Mutating an antibody Fv against a mycobacterial DUF732 protein

The target is a DUF732 domain-containing protein from Mycobacteriaceae: MRKTLTAIALLCLATPWSANAEPSKEDRVKAAFQDAGIPATEHHPAMLAFAVCLQRKAATHDAVVASLRSGDLKTFTKDQVESVVTISEQIWCPATDLK

The starting binder is an antibody Fv: VH: QVQLPESGPRLVKPSETLSLTCSVSGESINSINYAWTWIRQHPGKGLEWIGNIFLRGPPNYSPSLKTRLTISIDTSKNQFYLRLNSATAADTAVYYCARSWQYENDDGNHYGGMDVWGQGTTVTVSS VL: DIVMTQSPLSLPVTPGEPASISCRSSQSLEDKHGFILLDWYLQKPGQSPQLLIYLVSFHASGVPDRFSGSGSGTYFTLKISRVEAEDVGVYYCMQSYETPSTFGQGTKVEIK

Modelled complex:
């Protein structure tokens, strides 16, 4: 226990690993959407980010923004849809998905 | 526009090999974004997934057809193929090719969202 | 294999009325990341199937707002808020959670 006296720091640093685990992509996207003021919808944030990535496989950033503004995110402002697409690209989409 | 016309013989005799071609136009089949899928529909019945092929992975086959089924791709011709050996009357159907989205996570490759379909080709297996 | 069960199998409707189709899976379609891999397709008479809805509730390109999808776990619904004559055809749900992908039996929507 002791030697630890200086190793007390060692013991204190033995907190549960789960408390220090890095946040998942799911948690990071959810937090980033909240920080950007994105309204809650029936779409889970991670599924929304994934849907953006699927669309980006076949379309440019601007085309996906336009599609979401006229469709599934039609109640969002332009800046909100832009943020959704940008955040999804930064956190969720593999670089190979970005056309 | 991306198009996926199917082609091949309309009539196949029992025990012979059913061979179909899907010709992809309007985009390159050499893509890590999509998997290339075969679907069939028996007369008066619903849709049945047959299998797919992804450029960077092995083909996936329906277990009920796996022992007779080969799906292959030729990127130089921008085509992918269906071969079903030992055909029987039960293989009579309309055959569709389709483009499905592919995504990869830490569990591996996943597929879905068939957003482009061919027009379908009818294959009859009879003596 | 995951069995997909649709109800009803036949759905006669009057234009302008709502329609609702259910799809039930034999196991959860949610992967460990929270993704629910459930799509809806429409096959109009004499045509190839077309994607309507993917990931439970997202519209494929060009799909009008009168179509909506919802659900979770093992129970999913496609709704048409006001049926139009061009909406007739057979509707299929499909899971992509595991191989082989499997379709429901289809729901035939027709004008009565």

The site is mostly helical. Target residues Ala46, Met47, Leu48, Phe50, Ala51, Leu54 and Trp92 offer a hydrophobic surface, accompanied by polar residues such as Glu26, His43, Gln55, Lys57, Asp72 and Lys74. Every structure and binding effect here is predicted by computation, not measured in a laboratory.

Binder residues carry the label VH or VL, and unlabelled residues belong to the target. Numbering runs sequentially along each chain rather than by an antibody scheme. Each round mutates the parent, meaning the best design so far.

1. Which direction does affinity for the target move with VL F58L? Prediction: sharply downward. In CDR-L2, VL Phe58 lies against His43, Met47, Leu48, Ala51 and Asp72. The leucine variant has no reliably modelled pose, so its contacts are unknown. Leucine is also hydrophobic, which suggests that this surface needs the breadth of a flat ring.

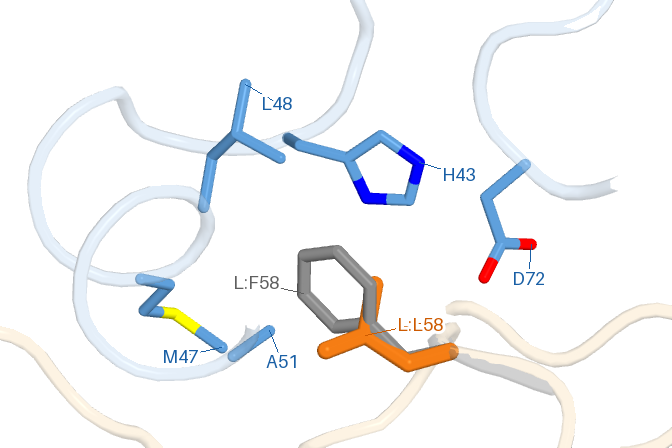
VL F58L overlaid on the parent's pose, with the old side chain gray, the new one orange, and target His43, Met47, Leu48, Ala51 and Asp72 blue. Throughout, dashed lines are the polar contacts of just the one model drawn; the text goes by what most predictions agree on, which may be fewer bonds.

2. Is VL G34F + VL F58G an upgrade over the parent for binding? Prediction: no, it is a severe downgrade. VL Gly34 only grazes Met47 in the parent, and the variant cannot be placed with confidence. A new ring in CDR-L1 apparently fails to replace the one removed from CDR-L2, and it may cause crowding of its own.

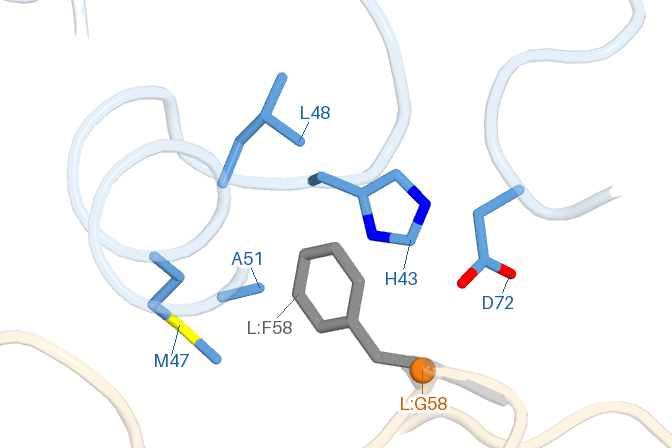
VL F58G superimposed on the parent's pose, beside His43, Met47, Leu48, Ala51 and Asp72.

3. Could VH Q102S + VL H33E cost the binder some of its grip? Prediction: no, the grip tightens. VH Ser102 keeps glutamine's hydrogen bond to Lys57, which is made through the binder's backbone. VL His33 touches and hydrogen-bonds to Glu26, whereas the glutamate finds no steady partner. These contacts do not explain the gain, and neither mutation can be credited alone. Both carry forward.

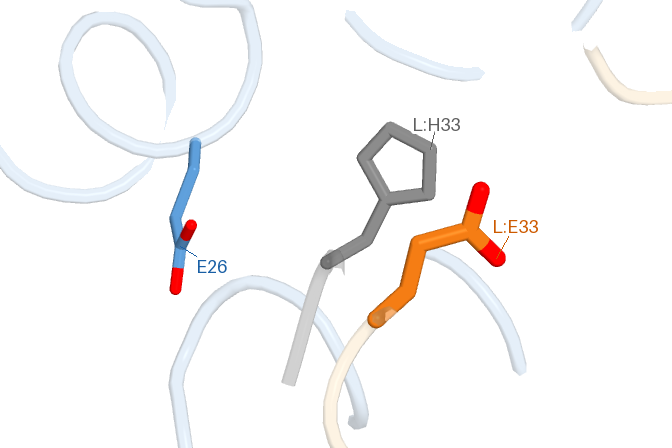
VL H33E, shown with Glu26.

4. Is VL S57G favourable or unfavourable for binding? Prediction: favourable. VL Ser57 hydrogen-bonds to His43, while glycine merely brushes His43 and Asp72. An exposed hydrogen bond can be worth little because water competes for it, and glycine may let CDR-L2 settle more comfortably. This variant becomes the parent.

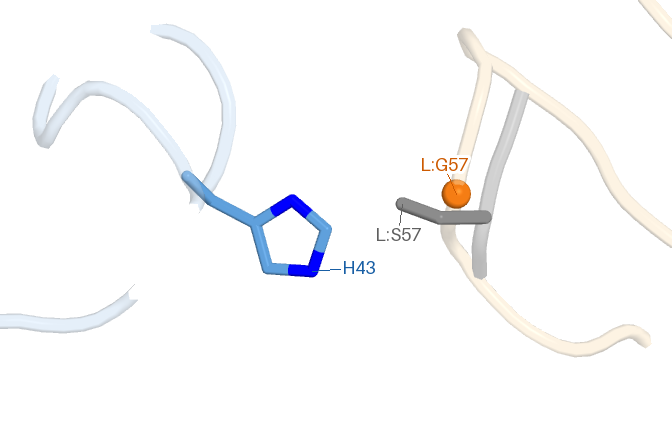
VL S57G, shown with His43.

5. After VL L55A, does the binder attach better than before? Prediction: no, it attaches far less well. VL Leu55 covers Phe50 and Ala51, but alanine reaches only Phe50. Elsewhere, VH Asn33 loses its hydrogen bond to the Thr96 backbone. The shorter side chain probably leaves a gap in the hydrophobic interface.

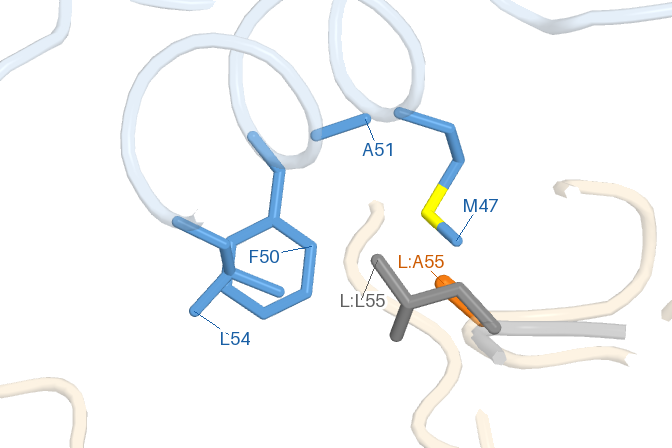
VL L55A among Met47, Phe50, Ala51 and Leu54.

6. Which way does affinity move with VL F58W? Prediction: steeply downward. Tryptophan keeps the parent's contacts with His43, Leu48 and Ala51, adds a hydrogen bond to His43 and reaches Asp72. However, it leaves Met47, which VL Ile36 now touches, and VH Asn33 loses its hydrogen bond to Lys57. The larger ring may disturb the overall fit by more than its new contacts repay.

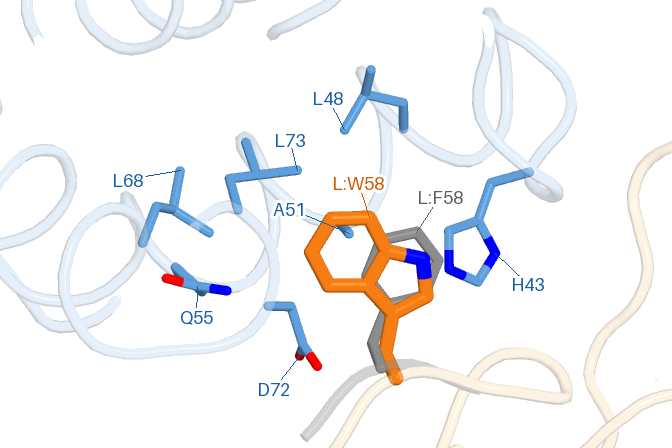
VL F58W with His43, Leu48, Ala51, Gln55, Leu68, Asp72 and Leu73.

7. Is VH N33K + VH W101Y + VL F58H a binding upgrade? Prediction: no, it is a large downgrade. In the parent, VH Asn33 hydrogen-bonds to Lys57 and the Thr96 backbone, VH Trp101 rests on Leu54 and Lys57, and VL Phe58 covers the patch around Met47. No trustworthy pose emerges for the variant. The new lysine might repel Lys57, and the smaller rings might pack poorly, but these effects cannot be separated.

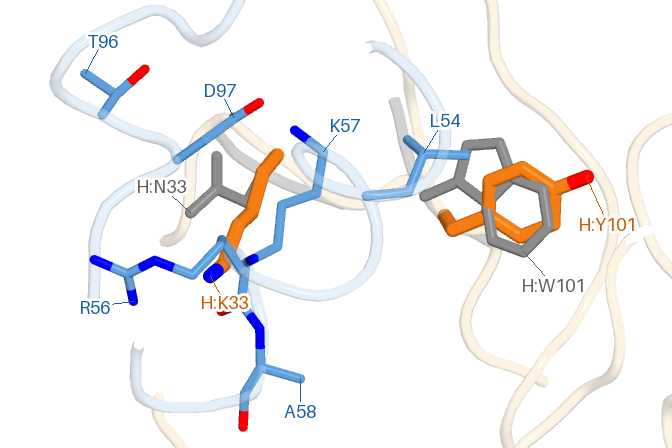
VH N33K + VH W101Y overlaid on the parent's pose, near Leu54, Arg56, Lys57, Ala58, Thr96 and Asp97.

8. Could VH N33Y + VH S102Y + VL L55W weaken the binder's grip? Prediction: yes, the grip loosens greatly. VH Asn33 and VH Ser102 both engage Lys57 in the parent, and VL Leu55 fits against Phe50 and Ala51. Every replacement is bulkier, so crowding is plausible, though there is no dependable model of the complex to show it.

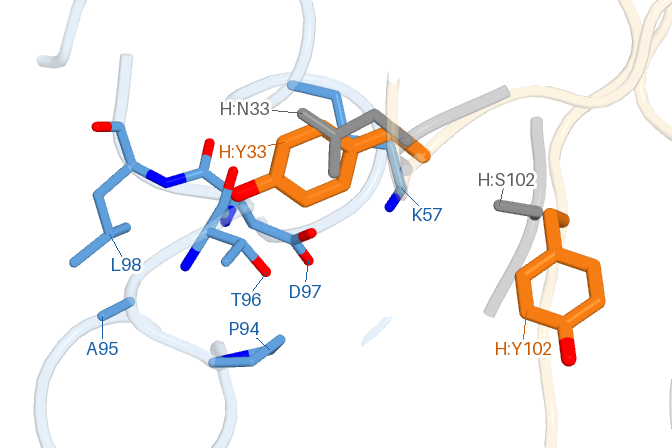
VH N33Y + VH S102Y placed on the parent's pose, near Lys57 and Pro94 through Leu98.

9. Is VL F35I + VL F58N favourable or unfavourable for binding? Prediction: strongly unfavourable. VL Phe35 contacts Ala46, Met47, Phe50 and Trp92, while VL Phe58 covers the neighbouring patch. With both rings gone, the binder's placement is uncertain. Polar asparagine seems a poor partner for Met47 and Leu48, although the branched isoleucine may contribute too.

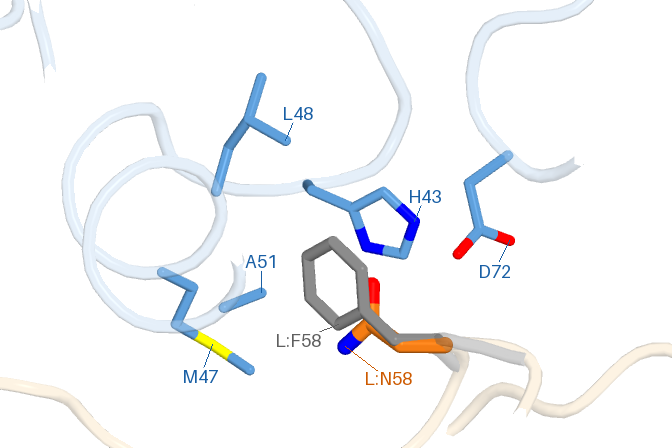
VL F58N overlaid on the parent's pose, beside His43, Met47, Leu48, Ala51 and Asp72.

10. Does the binder attach better after VL G57Y? Prediction: no, it attaches less well. Where glycine hardly meets the target, tyrosine presses against His43 and Met47, so added contact is no guarantee of improvement. Since glycine also outperforms serine here, the position may favour backbone freedom or simply minimal bulk.

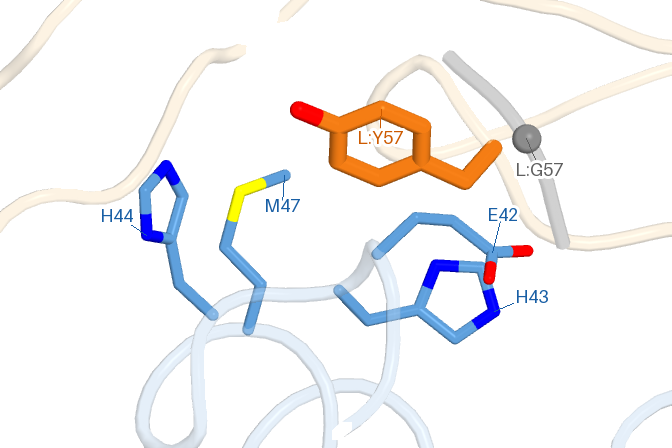
VL G57Y with Glu42, His43, His44 and Met47.

11. Where does affinity go with VL G34E + VL L55V + VL F58N? Prediction: far downward. The parent's residues at these positions skim Met47 or cover the surface around Phe50 and Ala51, and the variant has no convincing pose. A charge near hydrophobic groups, a shorter side chain and a lost ring could each do harm.

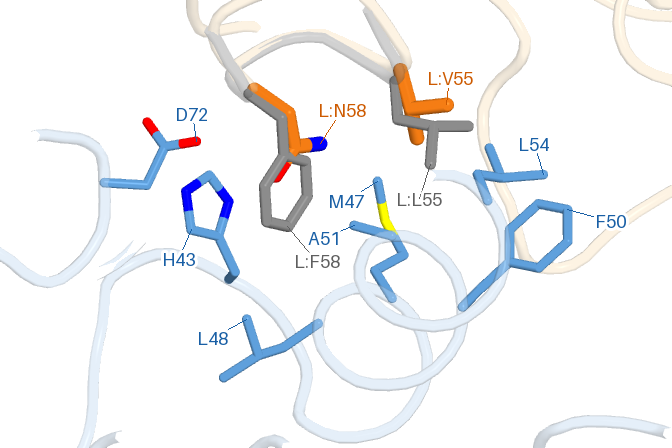
VL L55V + VL F58N superimposed on the parent's pose, with His43, Met47, Leu48, Phe50, Ala51, Leu54 and Asp72.

12. Is VL F35M + VL G57A + VL F58R an upgrade over the parent for binding? Prediction: no, it is a major downgrade. Both phenylalanines that touch Met47 are replaced, VL Gly57 gains a methyl group, and the new contacts cannot be assigned. Burying arginine's charge against Met47 and Leu48 is a likely cost, but this round does not isolate it.

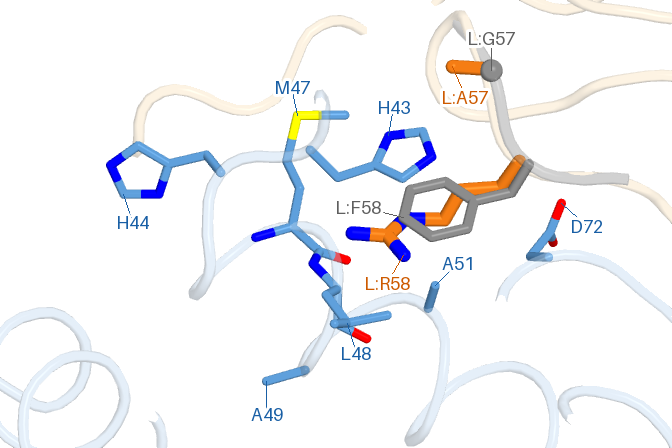
VL G57A + VL F58R placed on the parent's pose, near His43, Met47, Leu48, Ala51 and Asp72.

13. Could VH N33H + VL Y54D cost the binder some grip? Prediction: yes, a great deal. The framework residue VL Tyr54 leans on Ala51 and Leu54 and hydrogen-bonds to Gln55, while VH Asn33 engages Lys57 and Thr96. The variant's pose is unresolved. Aspartate presumably puts charge where a ring is needed, and histidine may not reproduce asparagine's hydrogen bonds.

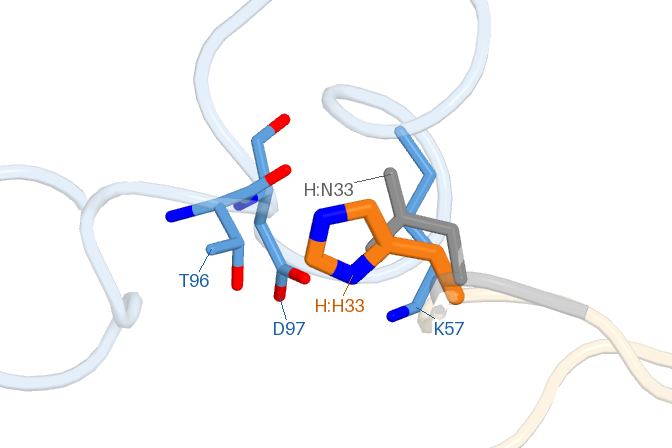
VH N33H overlaid on the parent's pose, with Lys57, Thr96 and Asp97.

14. Is VH Y34F favourable or unfavourable for binding? Prediction: favourable. In CDR-H1, VH Tyr34 makes only glancing contact with Lys57 and Ala58, whereas phenylalanine settles against both. VH Trp101 also gains a hydrogen bond to the Leu54 backbone. Removing the hydroxyl probably lets the ring approach the alanine and the lysine's carbon chain. The mutation is kept.

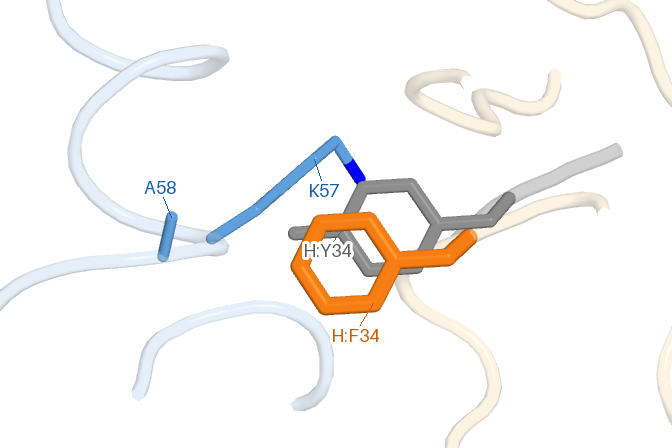
VH Y34F beside Lys57 and Ala58.

15. After VH G112V + VL D31N + VL F35L, does the binder attach better than before? Prediction: yes, it attaches better. In CDR-H3, VH Val112 reaches Phe50 and Leu54, where glycine has no lasting contact. VL Leu35 keeps phenylalanine's partners, and VL position 31 has no steady partner either way. Elsewhere, VL Glu33 gains a salt bridge to Lys25 and contact with Trp92, VL Ile36 meets Met47, and VL His59 loses its packing against Asp72. Fuller hydrophobic coverage and the charge pair may explain the gain, but credit belongs to the set, and all three carry forward.

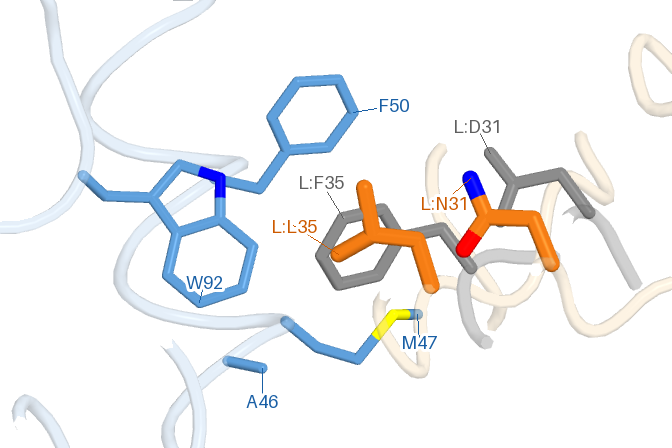
VL D31N + VL F35L with Ala46, Met47, Phe50 and Trp92.

16. Which direction does affinity move with VL Y54T? Prediction: a long way downward. Threonine gives up tyrosine's contacts with Ala51, Leu54 and Gln55, touching Met47 instead as the pose shifts. VH Asn33 lets go of Asp97, and VH Phe34 comes off Lys57. The tyrosine therefore seems to help position both chains.

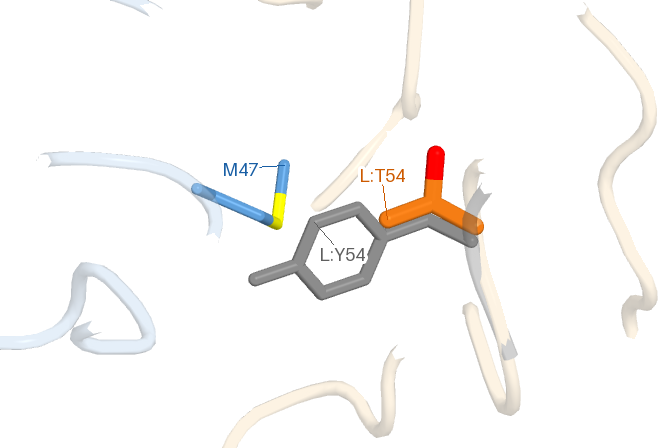
VL Y54T near Met47, with the parent overlaid on the new pose.

17. Is VL I36V + VL F58N + VL H59Y an upgrade for binding? Prediction: no, it is a steep downgrade. In the parent, VL Ile36 and VL Phe58 share Met47, and VL His59 hydrogen-bonds to Asp72 through both backbone and side chain. The variant cannot be reliably positioned. Losing VL Phe58 may be enough, given rounds 1 and 6, so the other mutations cannot be judged.

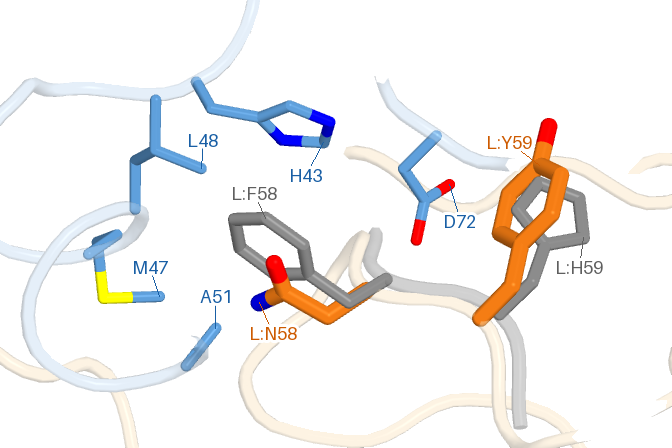
VL F58N + VL H59Y superimposed on the parent's pose, beside His43, Met47, Leu48, Ala51 and Asp72.

The best design comes from round 15 and is predicted to bind far better than the start, with a confidently modelled interface. It carries VH Y34F + Q102S + G112V and VL D31N + H33E + F35L + S57G.

Its sequence is: VH: QVQLPESGPRLVKPSETLSLTCSVSGESINSINFAWTWIRQHPGKGLEWIGNIFLRGPPNYSPSLKTRLTISIDTSKNQFYLRLNSATAADTAVYYCARSWSYENDDGNHYVGMDVWGQGTTVTVSS VL: DIVMTQSPLSLPVTPGEPASISCRSSQSLENKEGLILLDWYLQKPGQSPQLLIYLVGFHASGVPDRFSGSGSGTYFTLKISRVEAEDVGVYYCMQSYETPSTFGQGTKVEIK

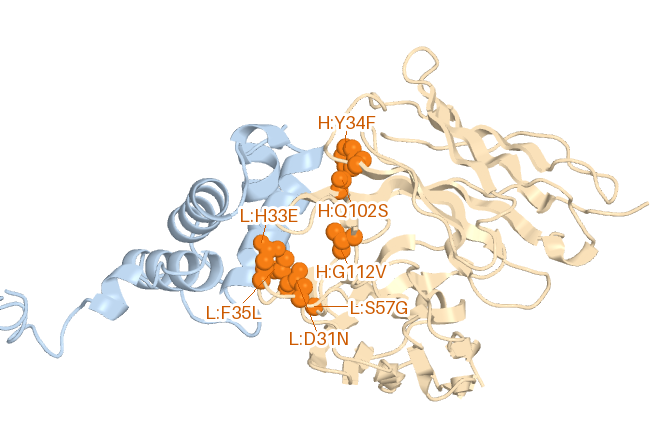
The final complex, with the target pale blue, the binder pale orange and the side chains that differ from the start as orange spheres.

What, then, does this target want? The predictions favour closely fitted hydrophobic side chains along its helix from Ala46 to Leu54. The clearest cases are VL Phe58, where neither leucine nor tryptophan substitutes; VL Tyr54, with its ring and hydrogen bond to Gln55; and VL Leu55, where alanine appears too short. VL Leu35, VL Ile36, VH Trp101, VH Tyr103 and VH Val112 extend that cover, though none is tested alone.

Around this core, the predictions favour phenylalanine over tyrosine at VH position 34, and glycine over serine or tyrosine at VL position 57. The best model also keeps polar links from VH Asn33 and the VH Ser102 backbone to Lys57, VL His59 to Asp72, VL Glu33 to Lys25, and VL Asp65 to Lys74. The predictions argue against shrinking VL positions 54, 55 and 58 or enlarging VL Phe58. Less directly, they argue against putting charged or small polar side chains in that core.